Student: The target is the nicotinamide-nucleotide amidohydrolase PncC from Alphaproteobacteria: MSRNRTIADLVDQLGEARCSDGPSLAVVESCTGGMFCSSLVANPDVSGALERGFVVYSNEAKCDLLGLDRAEVEACEGVSPELADKMAQAGLDRSRADISISITGFAGPQENDEEVGLVHIALAKRETAGERQTCHFGDIGRRAVCEESVAAALKLLLANIRRD

The starting nanobody is: EVQLVESGGRLVRTGGSLRLSCAASGLTGEILIASWFRQAPGKEREVVADILIDDGSTWHADFVKGRFTISRDNAKNTVYLQMNSLKPEDTAVYYCARLARDGTKVTEHWGQGTQVTVSS

Modelled complex:
């Protein structure tokens, strides 16, 4: 409940910050499964910024849709800060967007030794260095990890939308 | 080492006012967003307010709009929460958080919290 309201409030804040000529966005989602894209399109002041989205839930999708190296994806089970950077860059390269943001992590439940709640978020821009954030949300439930990931990605985007 | 230290929490009467402060030390990067959260006993932590450091844009949760105001003092690297018209349901531990950039790495830092208690 409170997390969904927080996401909507962040998207509203993003709409106020963008004005009419803000940057266009590509979104690359793994663990969030399209929740980030959905949060943007739910707000008509923000929906026009979404240029395209990639849902690359499986490791094969990361390879097929983004051209990522299979050995690298498999070695980290699709989750590493370096892979998040490459996912964001691939989203930028495979779109017309000004900014690309990626989300990959372990939402749970735990199946092996992975850290449930570990989520990497990366942002790529044309002509400047990208950014990344590593989050440790803990084993708070699968839905909650995904919602926290969307909120963190929205905050990272907010911090970058006015830098031009 | 980055440290965020909240101060100003105390016991106040219903209808009273209080200003919380959050000072940062050891921060080597650029601060992007500062936030206040609160957590009452037995409840989940909830966001109270945000401020974007670059342009000063603010956001406040609906349950505090018109009563609380987030602000900052750039010269002192300090963020404030002005709390007016306090109610018993505002009783909580208040935490500050900062999203900071150091090179290409972005990290969220948290303070230890300050107790606010609002009595009838």
């Amino acid at each position: 409940m409170s997390r969904n309201r927080t996401i909507a409030d962040l998207v509203d804040q993003l709409g106020e910050a963008r004005c009419s000529d803000g940057p266009s966005l590509a979104v690359v989602e793994s663990c969030t499964g399209g929740m980030f894209c959905s949060s943007l399109v739910a707000n008509p002041d923000v929906s026009g910024a979404l240029e395209r989205g990639f849902v690359v839930y499986s490791n094969e999708a990361k390879c097929d849709l983004l051209g990522l190296d299979r050995a690298e994806v498999e070695a980290c089970e699709g989750v590493s800060p370096e892979l998040a950077d490459k996912m964001a860059q691939a989203g930028l390269d495979r779109s017309r967007a000004d900014i690309s943001i990626s989300i990959t992590g372990f939402a749970g439940p735990q199946e092996n030794d992975e850290e449930v709640g570990l989520v990497h978020i990366a942002l790529a821009k044309r002509e400047t260095a990208g950014e990344r954030q590593t989050c440790h949300f803990g084993d708070i439930g699968r839905r909650a990890v995904c919602e926290e990931s969307v909120a963190a990605a929205l905050k990272l985007l907010l911090a970058n939308i006015r830098r031009d | 080492e980055v440290q965020l230290v909240e101060s100003g929490g105390r016991l106040v009467r219903t209808g009273g006012s209080l200003r919380l402060s959050c000072a940062a030390s050891g921060l080597t990067g650029e601060i992007l967003i500062a936030s206040w959260f609160r957590q009452a006993p037995g409840k989940e932590r909830e966001v109270v307010a945000d401020i974007l450091i670059d342009d000063g844009s603010t956001w406040h949760a609906d349950f505090v709009k018109g009563r609380f105001t987030i602000s900052r003092d750039n010269a002192k690297n300090t963020v404030y929460l002005q709390m007016n018209s306090l109610k018993p349901e505002d009783t909580a531990v208040y935490y500050c958080a900062r999203l900071a950039r150091d090179g290409t790495k972005v990290t969220e830092h948290w303070g230890q919290g300050t107790q606010v208690t609002v009595s009838s």

Where do they meet?

Tutor: The site spans target helices carrying R5, D9, Q13 and K155 to A159, a strand around R132, and loop residues R162 and R163. Numbering is sequential along each chain. All structures and outcomes here are computational predictions, and none has been measured.

Student: What does T104E+K105D do in CDR3? T104 makes a backbone hydrogen bond with target R132, which K105 only grazes.

Tutor: It is expected to help, and becomes the incumbent. Both new side chains form salt bridges with R132, so complementary charge probably explains the gain, though neither mutation is isolated.

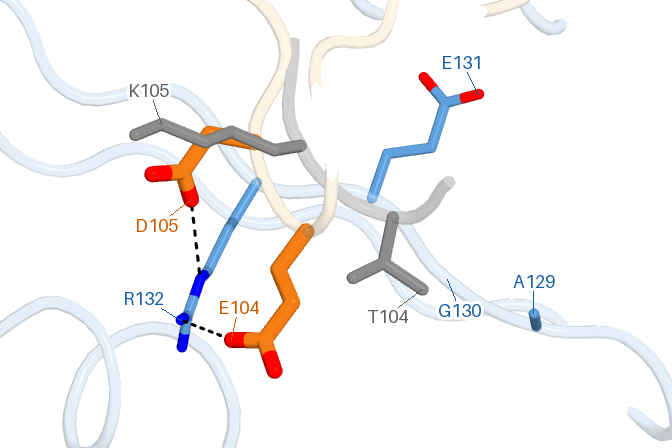
T104E+K105D near target E131 and R132, with old side chains gray, new ones orange and target residues blue. Dashes in these pictures mark polar contacts in a single prediction; only those that persist from model to model count as bonds in the text.

Student: And L32K+L99H? L32 in CDR1 rests on target A159, while L99 in CDR3 brushes target Q133.

Tutor: That design ranks far worse and has no reliable pose. Placing lysine against a small nonpolar side chain may be costly, but the histidine could contribute too.

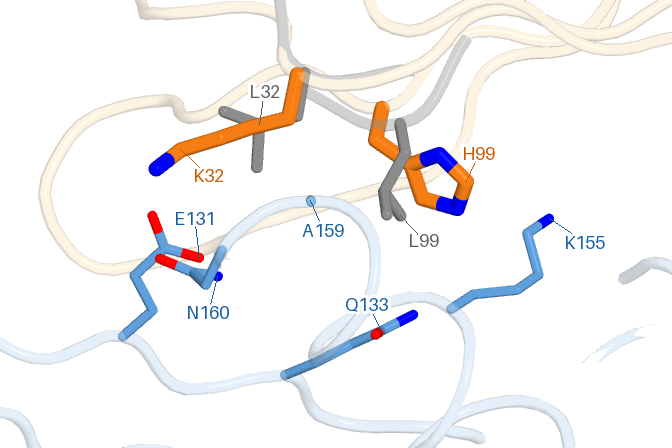
L32K+L99H overlaid on the earlier pose, near target Q133 and A159.

Student: In CDR2, L52 lies against target L158 and D54 pairs with target R162. What about L52H+D54W?

Tutor: A predicted loss. W54 covers target L158, A159 and R162, but H52 only skims Q13 and L158. The added packing apparently cannot replace a salt bridge and the leucine contact.

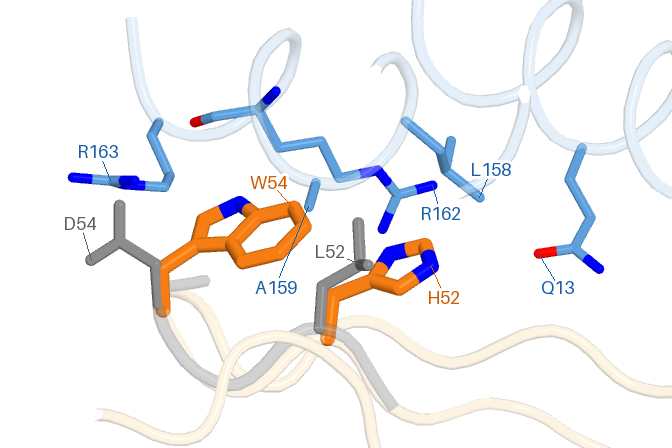
L52H+D54W beside target Q13, L158, A159 and R162.

Student: D54T+E104D+E108Y changes CDR2 and CDR3 acids that pair with target R162, R132 and K155, respectively. How does it fare?

Tutor: It is predicted to diminish binding sharply, and its placement is uncertain. Removing two acids that face basic residues is a plausible cause, as is shortening the third.

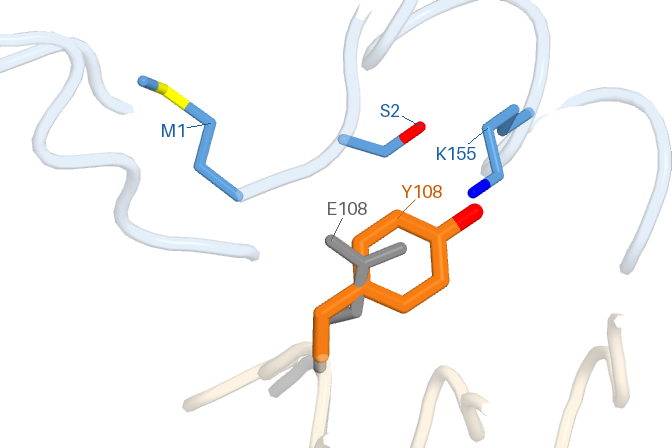
E108Y overlaid on the earlier pose, near target K155.

Student: What of L32K+D54Q+E108Y, which alters contacts with target A159, R162 and K155 across all three CDRs?

Tutor: A large predicted loss, with no dependable contacts to inspect. It may reflect giving up nonpolar packing and salt bridges together.

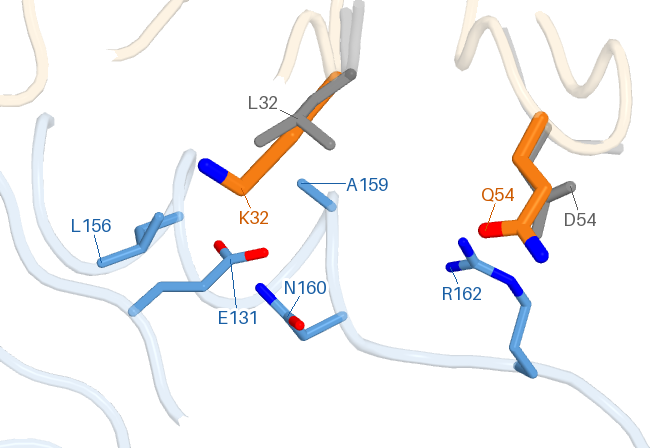
L32K+D54Q overlaid on the earlier pose, near target A159 and R162.

Student: In CDR3, V106 nestles against target E131, Q133 and L156, and its backbone bonds to R132. L99 is at the edge of Q133. What happens with L99N+V106Y?

Tutor: This ranks far below the incumbent, without a convincing pose. Tyrosine may be too large for the valine's space, although the asparagine's effect cannot be separated.

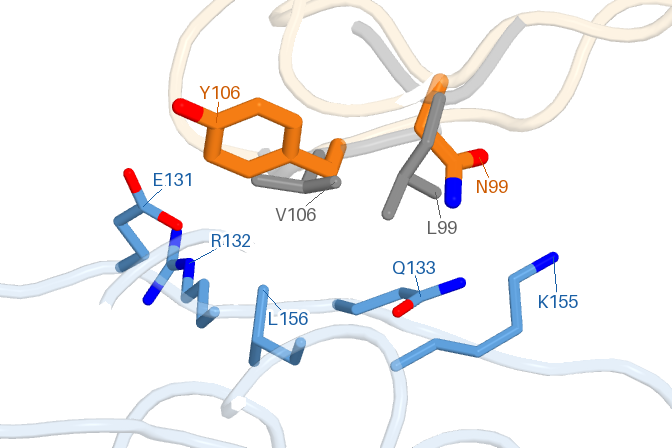
L99N+V106Y overlaid on the earlier pose, near target E131, Q133 and L156.

Student: And W59Q+E104W? W59 in CDR2 lies across target R5, D9 and Q13, and E104 pairs with target R132.

Tutor: It is expected to hurt badly, and the docking is unresolved. Glutamine lacks the broad ring that covers the helix, and tryptophan cannot form the salt bridge, so either could matter.

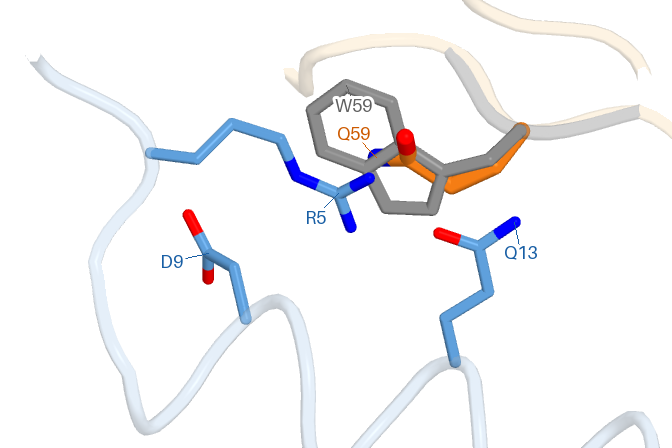
W59Q overlaid on the earlier pose, near target R5, D9 and Q13.

Student: D50 in CDR2 forms a salt bridge with target R5, as E108 does with target K155. How does D50S+E108R rank?

Tutor: Far worse, with no trustworthy arrangement. Both acids are gone, and the new arginine may repel K155.

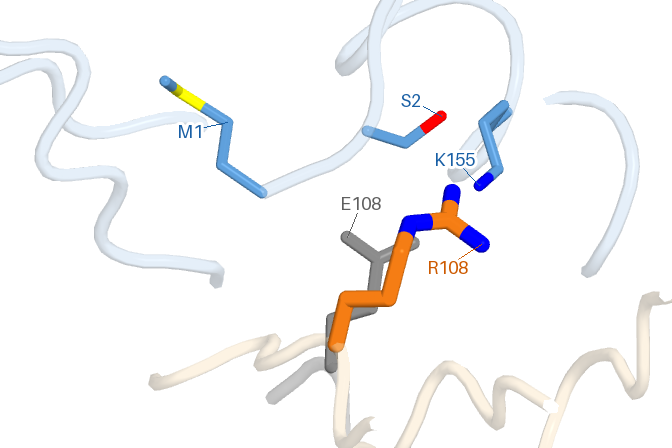
E108R overlaid on the earlier pose, near target K155.

Student: What about I33V+W59Q? I33 in CDR1 touches target A159, and W59 covers target R5, D9 and Q13.

Tutor: Another large predicted loss without a settled pose. Both designs containing W59Q fall steeply, suggesting that the ring matters, though each carries a second mutation.

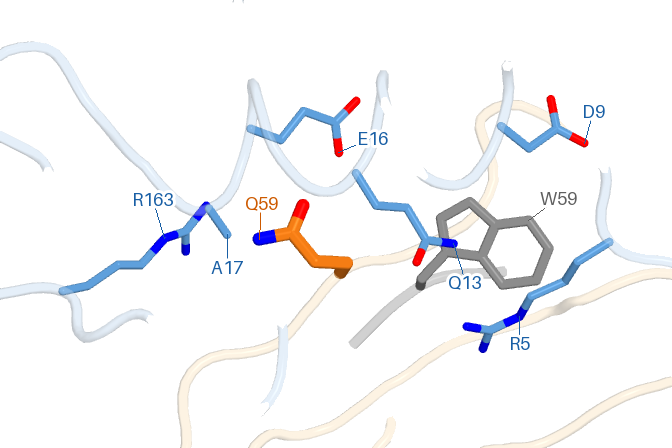
W59Q beside target R5, D9 and Q13.

Student: E104R+V106I reverses the charge facing target R132 and enlarges the residue against target E131, Q133 and L156. What follows?

Tutor: The pair is predicted to boost binding and is carried forward. R104 reaches target D85 for a salt bridge and hydrogen bonds to the backbones of G130 and R132. I106 keeps the valine's contacts and adds packing on R132, while binder D50 gains a hydrogen bond to target Q13. Together these seem to outweigh having two arginines close together.

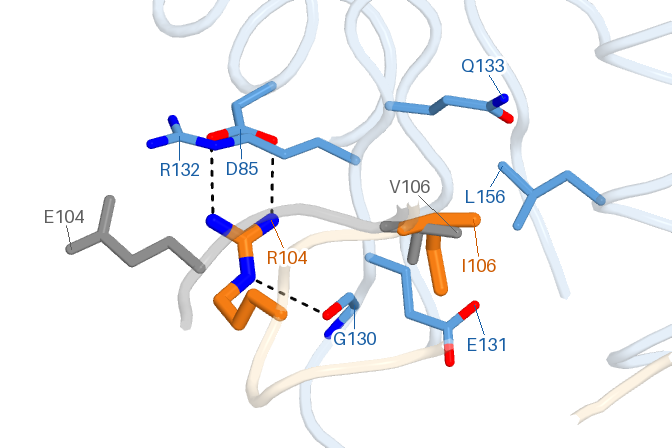
E104R+V106I among target D85, G130, R132 and L156.

Student: Now D54 only grazes target R162, while R104 and D105 pair with target D85 and R132. What does D54N+R104E+D105E do?

Tutor: It ranks worse. N54 and E104 merely brush target R163 and R132, respectively, and E105 bonds to the backbone of target T134. Losing both CDR3 salt bridges is the likely cost.

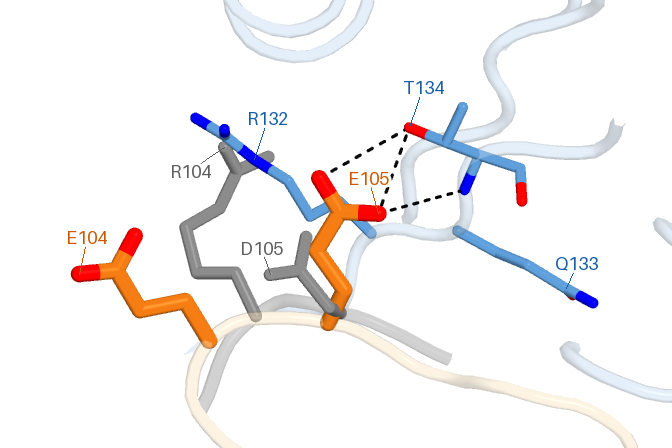
R104E+D105E near target R132 and T134, with the old binder overlaid on the new pose.

Student: And L52F+S57F+I106L? In CDR2, L52 meets target L158 and S57 skims target R162. I106 sits against the target strand and L156.

Tutor: This is expected to hurt. F52 contacts target L158, A159 and R162, F57 contacts Q13 and R162, and L106 keeps the same partners. However, the pose shifts and binder L99 leaves target K155, so the new shapes may fit less well overall.

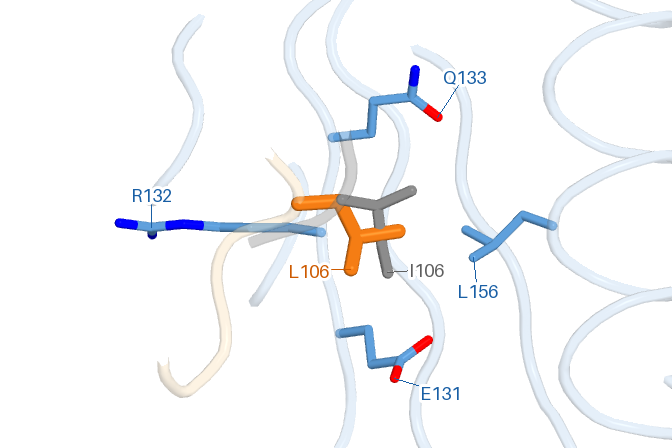
I106L beside target E131, R132, Q133 and L156.

Student: How about D54N+R104E+I106L, changing the light touch on target R162, the bridge to D85 and the packing around L156?

Tutor: The predicted loss is large. E104 pairs with target R132 instead of D85, L106 loses target L156, and N54 has no stable partner. A poorer CDR3 fit seems likely. Glutamate at 104 features in an earlier gain, but there it replaces threonine.

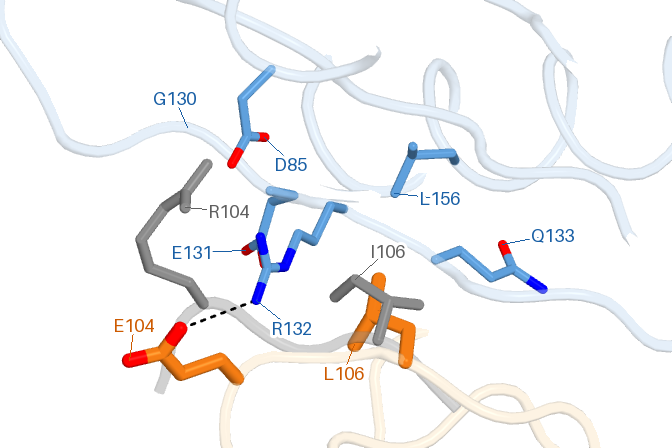
R104E+I106L near target D85, R132 and L156.

Student: S35 in CDR1 hydrogen bonds to target K155, D50 to target Q13, and I106 lies along the target strand. What about S35D+D50K+I106V?

Tutor: It ranks better and takes over as the incumbent. D35 forms a salt bridge with K155, K50 lies against target Q13 and L158, and V106 retains target L156 and the backbone bond. Binder R101 gains packing on target E131, though binder D55 loses its bridge to R162. The new acid may offset the charge that K50 brings near K155, but the credit belongs to the set.

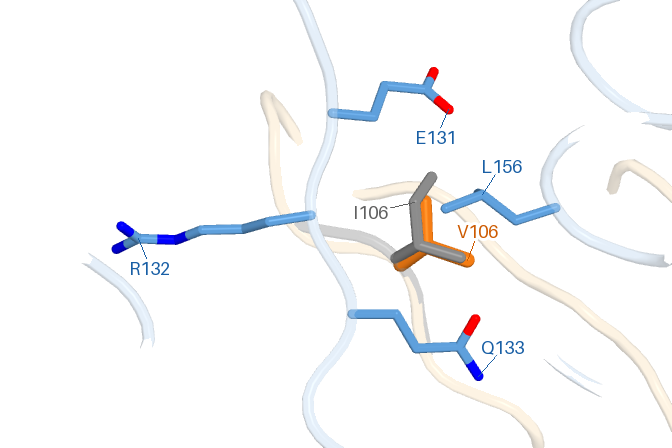
I106V beside target E131, R132, Q133 and L156.

Student: And K50D+D105E+V106L? K50 touches target Q13 and L158, D105 pairs with target R132, and V106 meets the strand and L156.

Tutor: It is predicted to diminish binding greatly. D50 pairs with target R5, while E105 and L106 keep their predecessors' partners. Yet the pose moves, separating binder I33 from target L158 and A159, and framework E44 from target R3. Those losses elsewhere may explain the drop.

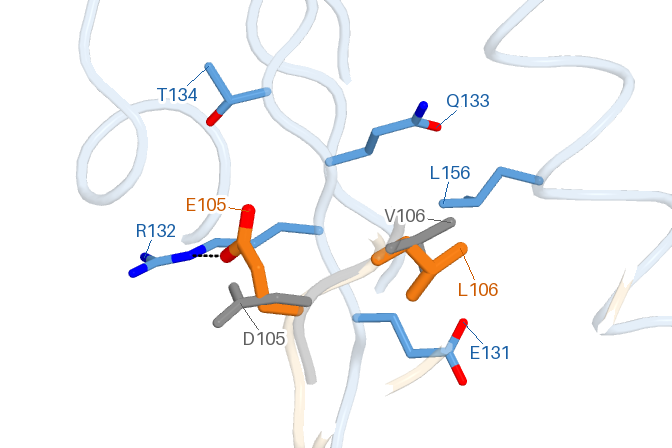
D105E+V106L near target R132, Q133 and L156.

Student: Which design ranks best overall?

Tutor: The one carrying S35D+D50K+T104R+K105D relative to the start. It ranks far better than the starting nanobody and has a confidently predicted interface.

Its sequence is: EVQLVESGGRLVRTGGSLRLSCAASGLTGEILIADWFRQAPGKEREVVAKILIDDGSTWHADFVKGRFTISRDNAKNTVYLQMNSLKPEDTAVYYCARLARDGRDVTEHWGQGTQVTVSS

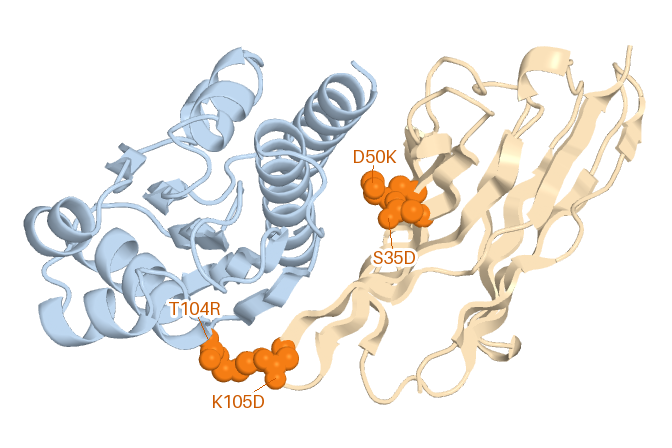
The final complex, with the target pale blue, the binder pale orange and side chains that differ from the start as orange spheres.

Student: What does this target want from a binder?

Tutor: The predictions favor acids facing its basic residues: binder D35 and E108 at target K155, D105 at R132, and D54 and D55 at R162 and R163. They also favor arginine at 104, reaching target D85.

For packing, they favor nonpolar L32, I33 and L52 around target L158 and A159, the long K50 side chain alongside, and aromatic W59 over target D9 and Q13. At binder 106, valine or isoleucine appears best, perhaps because beta-branched residues suit backbone pairing with a strand.

They disfavor designs with leucine or tyrosine at 106, polar replacements at 32, 52 or 59, or no acid at 54 or 108. Because the mutations come in groups, each single-position preference remains an inference.